Student: An arginine protrudes from a helix in the middle of this site, beside a patch of valines. The target is a TetR family transcriptional regulator C-terminal domain-containing protein from Yinghuangia.

Target sequence: MLSHDRARRGPADPQRRERVIAATEEVLLAHGLEGLTHRAVAKQADVPLGSTTYYFATLGDLRHAALQRVVRRYVGWMHGWAEELGRPSPEELATALTDLIVMAHRDHRHQVVVDFELSVAAMRHPELRELATVYTTATVAMLSRMTSPATALALTAAMDGLSMLGLVSPEPLAPEQIRGAFLAILRADAAAGTGDQ

Starting nanobody, our first reference: QVQLVESGGGLVQAGGSLRLSCAASGFIDNIVEAGWYRQAPGKEREFVAAIFVEVDVTYYADSVKGRFTISRDNAKNTVYLQMNSLKPEDTAVYYCAVYRREGILSPDLYAYWGQGTQVTVSS

Structure prediction before any mutation:
Amino acid sequence: MLSHDRARRGPADPQRRERVIAATEEVLLAHGLEGLTHRAVAKQADVPLGSTTYYFATLGDLRHAALQRVVRRYVGWMHGWAEELGRPSPEELATALTDLIVMAHRDHRHQVVVDFELSVAAMRHPELRELATVYTTATVAMLSRMTSPATALALTAAMDGLSMLGLVSPEPLAPEQIRGAFLAILRADAAAGTGDQ
Amino acid sequence: QVQLVESGGGLVQAGGSLRLSCAASGFIDNIVEAGWYRQAPGKEREFVAAIFVEVDVTYYADSVKGRFTISRDNAKNTVYLQMNSLKPEDTAVYYCAVYRREGILSPDLYAYWGQGTQVTVSS
Repeated sequence: MLSHDRARRGPADPQRRERVIAATEEVLLAHGLEGLTHRAVAKQADVPLGSTTYYFATLGDLRHAALQRVVRRYVGWMHGWAEELGRPSPEELATALTDLIVMAHRDHRHQVVVDFELSVAAMRHPELRELATVYTTATVAMLSRMTSPATALALTAAMDGLSMLGLVSPEPLAPEQIRGAFLAILRADAAAGTGDQ
Repeated sequence: QVQLVESGGGLVQAGGSLRLSCAASGFIDNIVEAGWYRQAPGKEREFVAAIFVEVDVTYYADSVKGRFTISRDNAKNTVYLQMNSLKPEDTAVYYCAVYRREGILSPDLYAYWGQGTQVTVSS
């Protein structure tokens, strides 16, 4: 009874903060950035509106927290993927990158759409820029362990471009087309590294 | 089973500086992100600063940008928060947190928290 009175201003529920962040991601998935409001998030999380404004005073705060959660998940997953891959041959790397795109579009399509939507938003909302660049920086860093930094950047750009093309195309891109694009980049790197004559 | 121990808190005058340390031990492989959070009396825990360990990319709450710097020392498995130009509103218990990947291929990240260290900034 006594400790309950100390918490009456608002719930000191760490899980509630996380539920509000998760609900923000769900609102973004369903309605995009334009549908994001404290009211929509509170409804999605099944919490009072005051709970969302208590934890996150502005929509900017909500977007930052949701983006941080998304980026954290991506970096962790890419790190695990890169560790399992080790030091692949160019052919192995091309296949692994292709499999990433195919799996993401098959199993996580809505998340891929949200990721692009947040990247576009960062172009117009400077407060999102630091977190949005982590996607690119992490991917380039991981691929730089497997190839040169310049090639890693080219592969990262190709991943984004091929993913976007697949999302807007009426038919999925054939895995062989995706793999061929990565191989073209990787074979150019290998040729540069073996330019001894 | 990560153990986190914060240190470096204390009482400081407004405008002063403190450096917090967070030493990690136990299963410290696969840490994706380390960060600092704070909790002022009557408020929920709020984000202060984070570093994405594998890429050394940092991110800060707007209220501390330009005044606080997060850094790490891999050899000591320690994360630091250098706090400059401290203000009374920075008074809080500061918690270290890490987000660790459960396994090499697991998509799940688990948060581990320290016990906290008190920072008090007097005017």

Tutor: That is the target's Arg72. Numbering runs sequentially along each chain, without an antibody scheme. Every structure and outcome here is computed, and none is confirmed by experiment.

Student: I'm tempted to drop the variant with V32G and Y99R. Would I miss a better binder?

Tutor: No, predicted binding declines sharply, and no reliable pose emerges. The binder's Val32 rests against target Val75 and Gly76, and its Tyr99 against Arg72. Glycine probably leaves a gap, while arginine could repel Arg72.

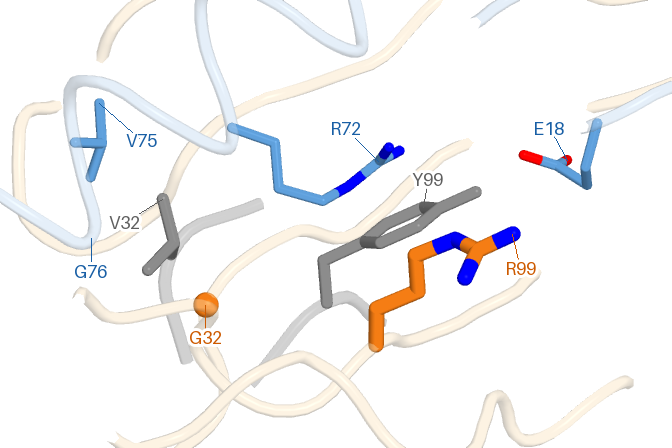
V32G and Y99R near target Glu18, Arg72, Val75 and Gly76, with old side chains gray, new ones orange and target residues blue. Throughout, dashed lines are the polar contacts of just the one model drawn; the discussion ignores those that don't recur across predictions.

Student: Tell me if V55D with R101S compromises binding.

Tutor: Yes, severely in the prediction, leaving the pose uncertain. Aspartate brings charge where Val55 meets target Thr137, Ala138 and Ala141. Serine is too short for Arg101's hydrogen bonds to target Gly76 and His79 and its salt bridge with Glu83. Either could matter.

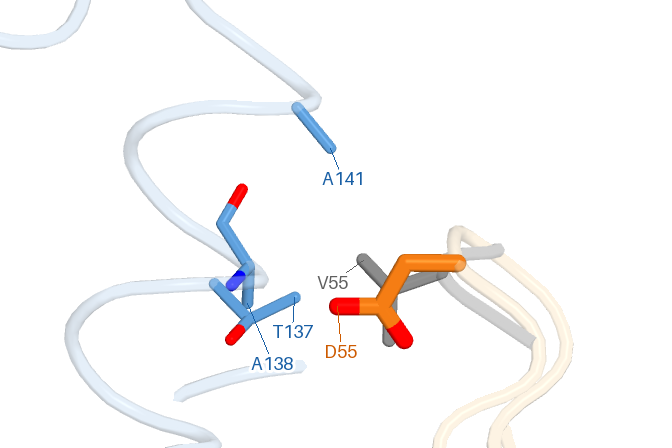
V55D overlaid on the earlier pose, beside target Thr137, Ala138 and Ala141.

Student: Is F52L with I104K an improvement?

Tutor: Yes, a predicted improvement, and our new reference. In CDR2, Leu52 keeps Phe52's contacts with target Val71 and Val75 but releases Arg72 and Val134. Lys104 loses isoleucine's contact with target Glu84, and binder Glu33 loses its hydrogen bond to Gln68. Leucine may fit more comfortably, but these losses don't explain the gain.

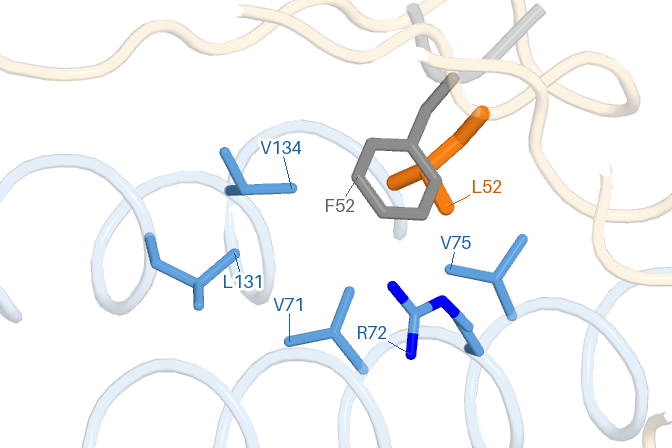
F52L among target Val71, Arg72, Val75, Leu131 and Val134.

Student: Is the version with V57K and A111G a better binder?

Tutor: No, it is predicted to be far poorer, with no dependable placement. Lysine puts charge where Val57 lies against target Val134 and Thr137, while glycine removes the methyl group with which Ala111 meets target Glu18.

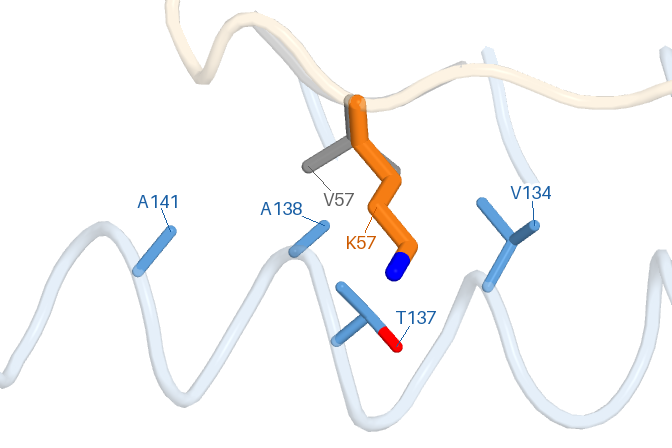
V57K overlaid on the earlier pose, near target Val134, Thr137, Ala138 and Ala141.

Student: Is Y99S with A111T worth synthesizing for tighter binding?

Tutor: No, it is expected to bind much worse, and its pose is unresolved. In this reference, CDR3's Tyr99 hydrogen-bonds to target Arg17 and Glu18 and leans on Arg72. Serine probably cannot span that distance, and threonine may crowd Glu18.

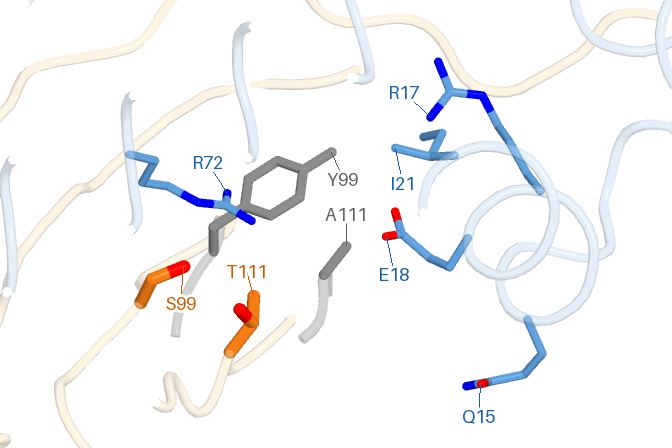
Y99S and A111T near target Arg17, Glu18 and Arg72.

Student: If built, would L52M with Y59R beat the reference?

Tutor: Probably not; it falls far short in the model, without a trustworthy pose. Binder Tyr59 hydrogen-bonds to target Gln68 and covers Glu130, Leu131 and Val134, a surface that arginine may suit poorly. Methionine also changes the shape facing target Val71 and Val75.

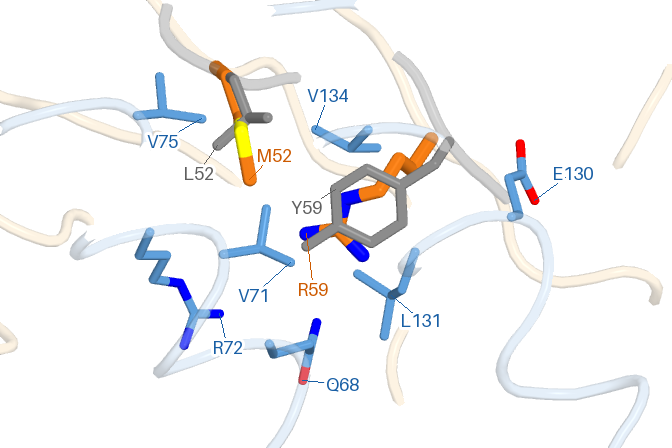
L52M and Y59R near target Gln68, Val71, Val75 and Glu130.

Student: Would dropping T58P with L105G mean missing a better binder?

Tutor: Yes, keep it; predicted binding improves, and it becomes the reference. Position 58 only grazes target Glu130 and Val134 before and after, and position 105 has no lasting contact either way. Binder Val32 and Arg101 even lose interactions with target Gly76. The contacts offer no explanation, though proline and glycine could alter backbone preferences.

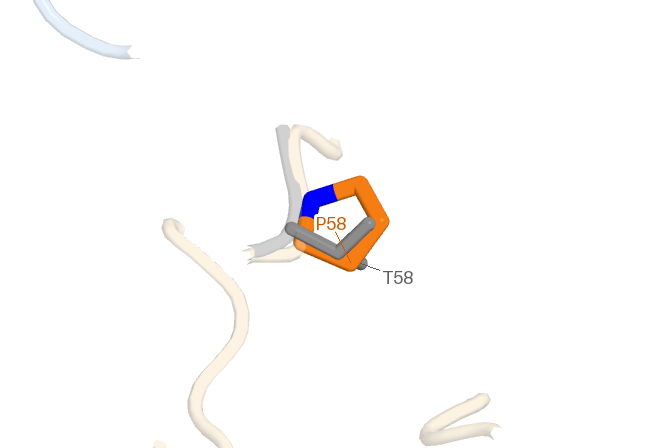
T58P, with no target residue close enough to draw.

Student: Does Y99D with L109I compromise binding?

Tutor: Yes, heavily in the prediction, and no convincing complex forms. Aspartate removes the ring touching target Arg72 and may repel Glu18, Tyr99's hydrogen-bond partner. Isoleucine also moves the branch point of Leu109, another binder residue against Arg72.

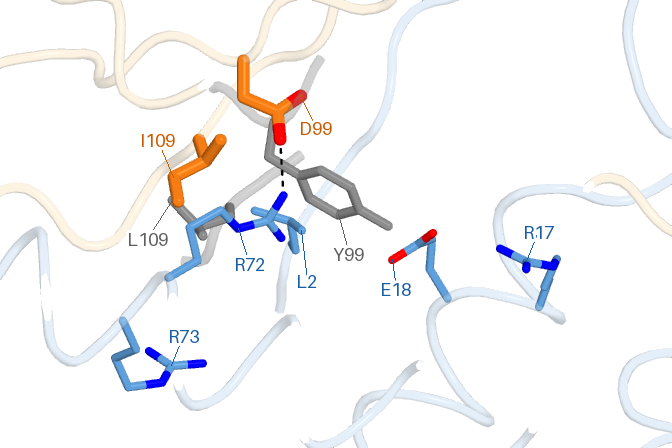
Y99D and L109I near target Glu18, Arg72 and Arg73.

Student: Is L52N with Y110F an improvement?

Tutor: No, a large predicted step backward. Leu52 touches target Val71, whereas Asn52 touches Val75. Neither residue at binder position 110 holds a steady contact, so I suspect the polar amide among valines.

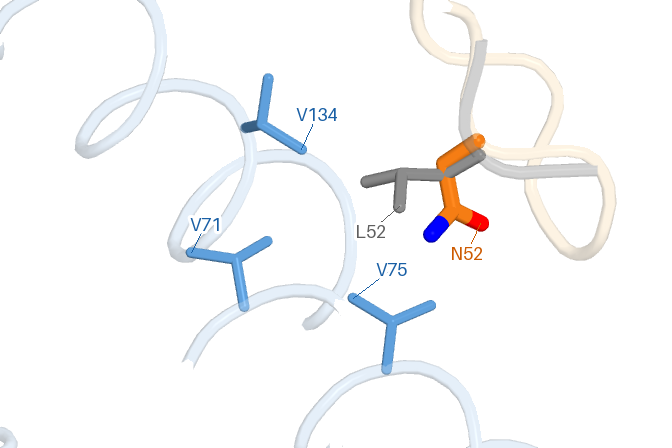
L52N beside target Val71, Val75 and Val134.

Student: Would E33Y with Y110K make the better binder?

Tutor: No, a much poorer one by prediction, with its placement in doubt. Tyrosine cannot reproduce Glu33's salt bridge to target Arg72. That seems the likelier cause, although Tyr110 could support CDR3 without touching the target.

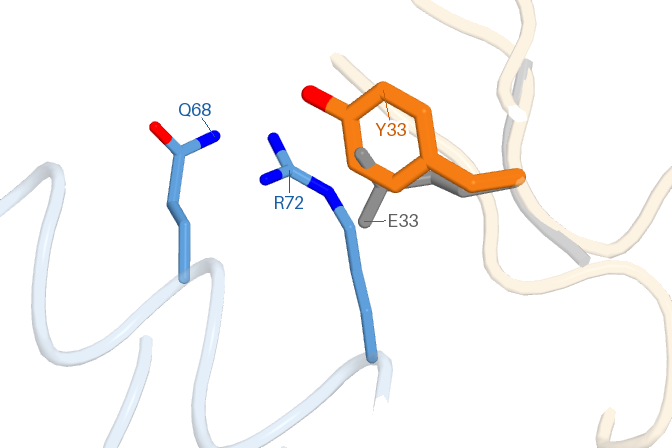
E33Y overlaid on the earlier pose, near target Gln68 and Arg72.

Student: Is E54F with R101S worth synthesizing?

Tutor: Yes, likely worth it; modelled binding improves, so both replacements join the reference. Glu54 touches only target His79, while Phe54 spreads across Val75, Gly76 and His79. Binder Val32 also regains Val75 and Gly76, though binder Val55 leaves Val75. Arg101 merely brushes the target by now, so serine, which makes no steady contact, sacrifices little. The ring plausibly drives the gain, but it isn't tested alone.

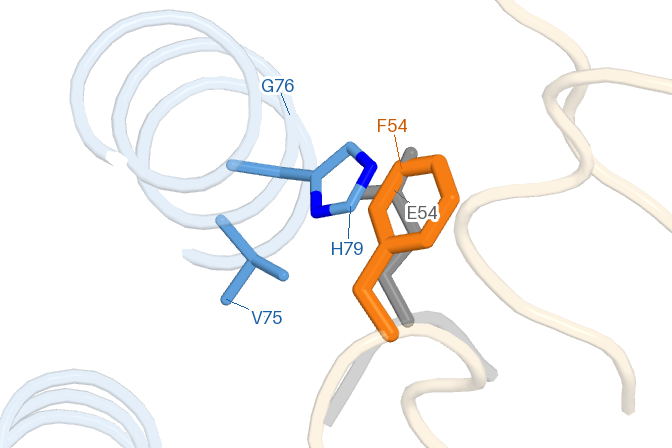
E54F against target Val75, Gly76 and His79.

Student: Would F54L with V57T beat that reference?

Tutor: Probably not; it is predicted to fall well short, with no settled pose. Leucine lacks the flat face that Phe54 lays over target Gly76 and His79, and threonine adds polarity where Val57 meets target Thr137.

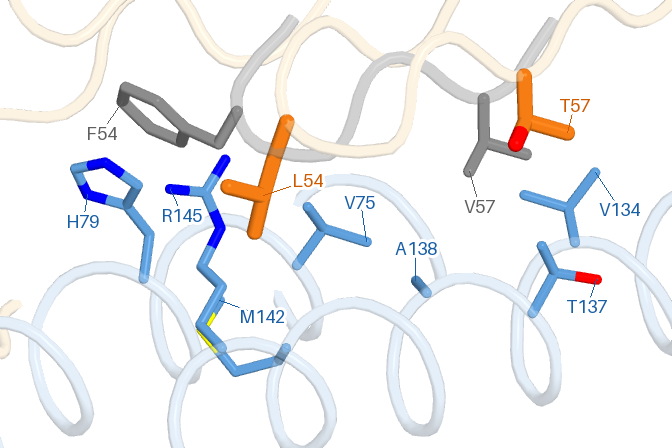
F54L and V57T near target Val75, His79 and Thr137.

Student: Would I miss anything by dropping V55I with Y59S?

Tutor: No, predicted binding declines steeply. Ile55 keeps target Ala138 and Ala141 but loses Met142. Ser59 only skims target Gln68 and Glu130, giving up tyrosine's hydrogen bond and nonpolar contacts. The binder shifts, gaining a hydrogen bond from its Glu44 to target Tyr54 but losing those from its Tyr60 to Glu130 and its Tyr99 to Glu18.

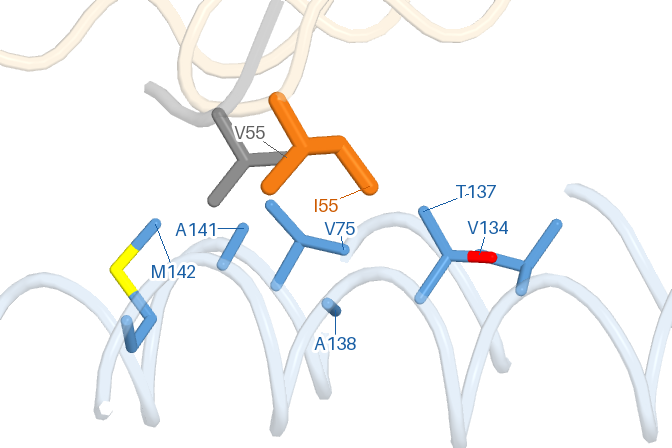
V55I near target Ala138, Ala141 and Met142.

Student: Tell me if V32Q with E33D compromises binding.

Tutor: Yes, greatly in the model. Asp33 preserves the salt bridge with target Arg72. Gln32 still touches Arg72, but trades valine's packing against target Val75 and Gly76 for a hydrogen bond to the Gly76 backbone. That may be a poor exchange, though the shorter acid could contribute.

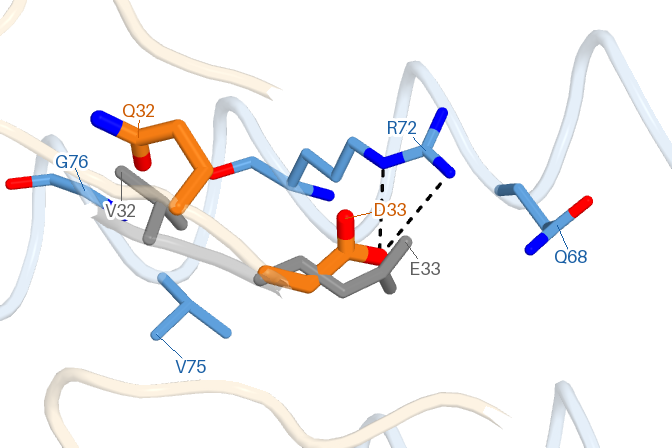
V32Q and E33D near target Arg72, Val75 and Gly76.

Student: Is Y59R with Y112D an improvement?

Tutor: No, predicted binding is far weaker. Arg59 loses the hydrogen bond to target Gln68 and the contact with Leu131, and brings positive charge near Arg72. The pose shifts, separating binder Tyr99 from target Glu18. Position 112 has no stable contact either way, so suspicion falls on the arginine.

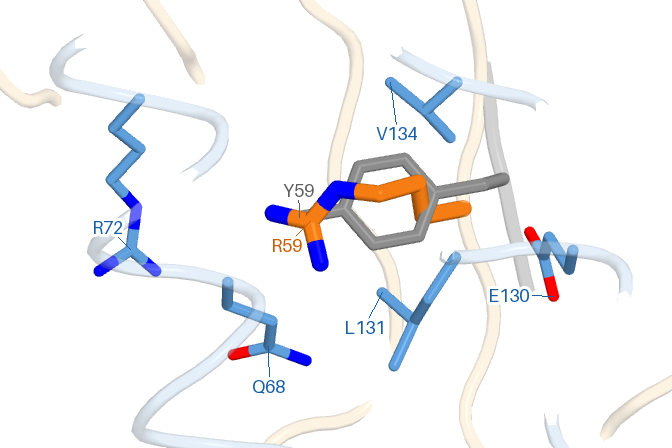
Y59R among target Gln68, Arg72, Glu130, Leu131 and Val134.

Student: Which design is best overall?

Tutor: The one carrying F52L, E54F, T58P, R101S, I104K and L105G. Its modelled interface is confident, and it is predicted to bind far better than the start.

Final sequence: QVQLVESGGGLVQAGGSLRLSCAASGFIDNIVEAGWYRQAPGKEREFVAAILVFVDVPYYADSVKGRFTISRDNAKNTVYLQMNSLKPEDTAVYYCAVYRSEGKGSPDLYAYWGQGTQVTVSS

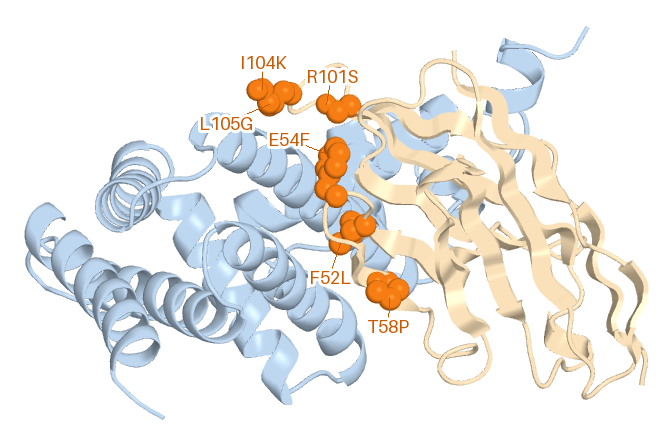
The final complex, target pale blue and binder pale orange, with side chains that differ from the start as orange spheres.

Student: So what does this target want?

Tutor: The predictions favor surrounding its Arg72 with an acid at binder position 33 and packing from Val32, Tyr99 and Leu109. They favor uncharged, nonpolar side chains along the neighbouring helical surface: Leu52 against target Val71 and Val75, aromatic Phe54 over Gly76 and His79, compact Val55 at Ala138 and Ala141, and Val57 at Thr137. Binder Tyr59 and Tyr99 combine broad rings with hydrogen bonds to target Gln68 and Glu18, respectively.

Because replacements come in pairs, each preference is an inference. Still, the predictions argue against replacing those tyrosines, adding positive charge near Arg72, or putting polar groups at binder positions 32, 52, 55 and 57.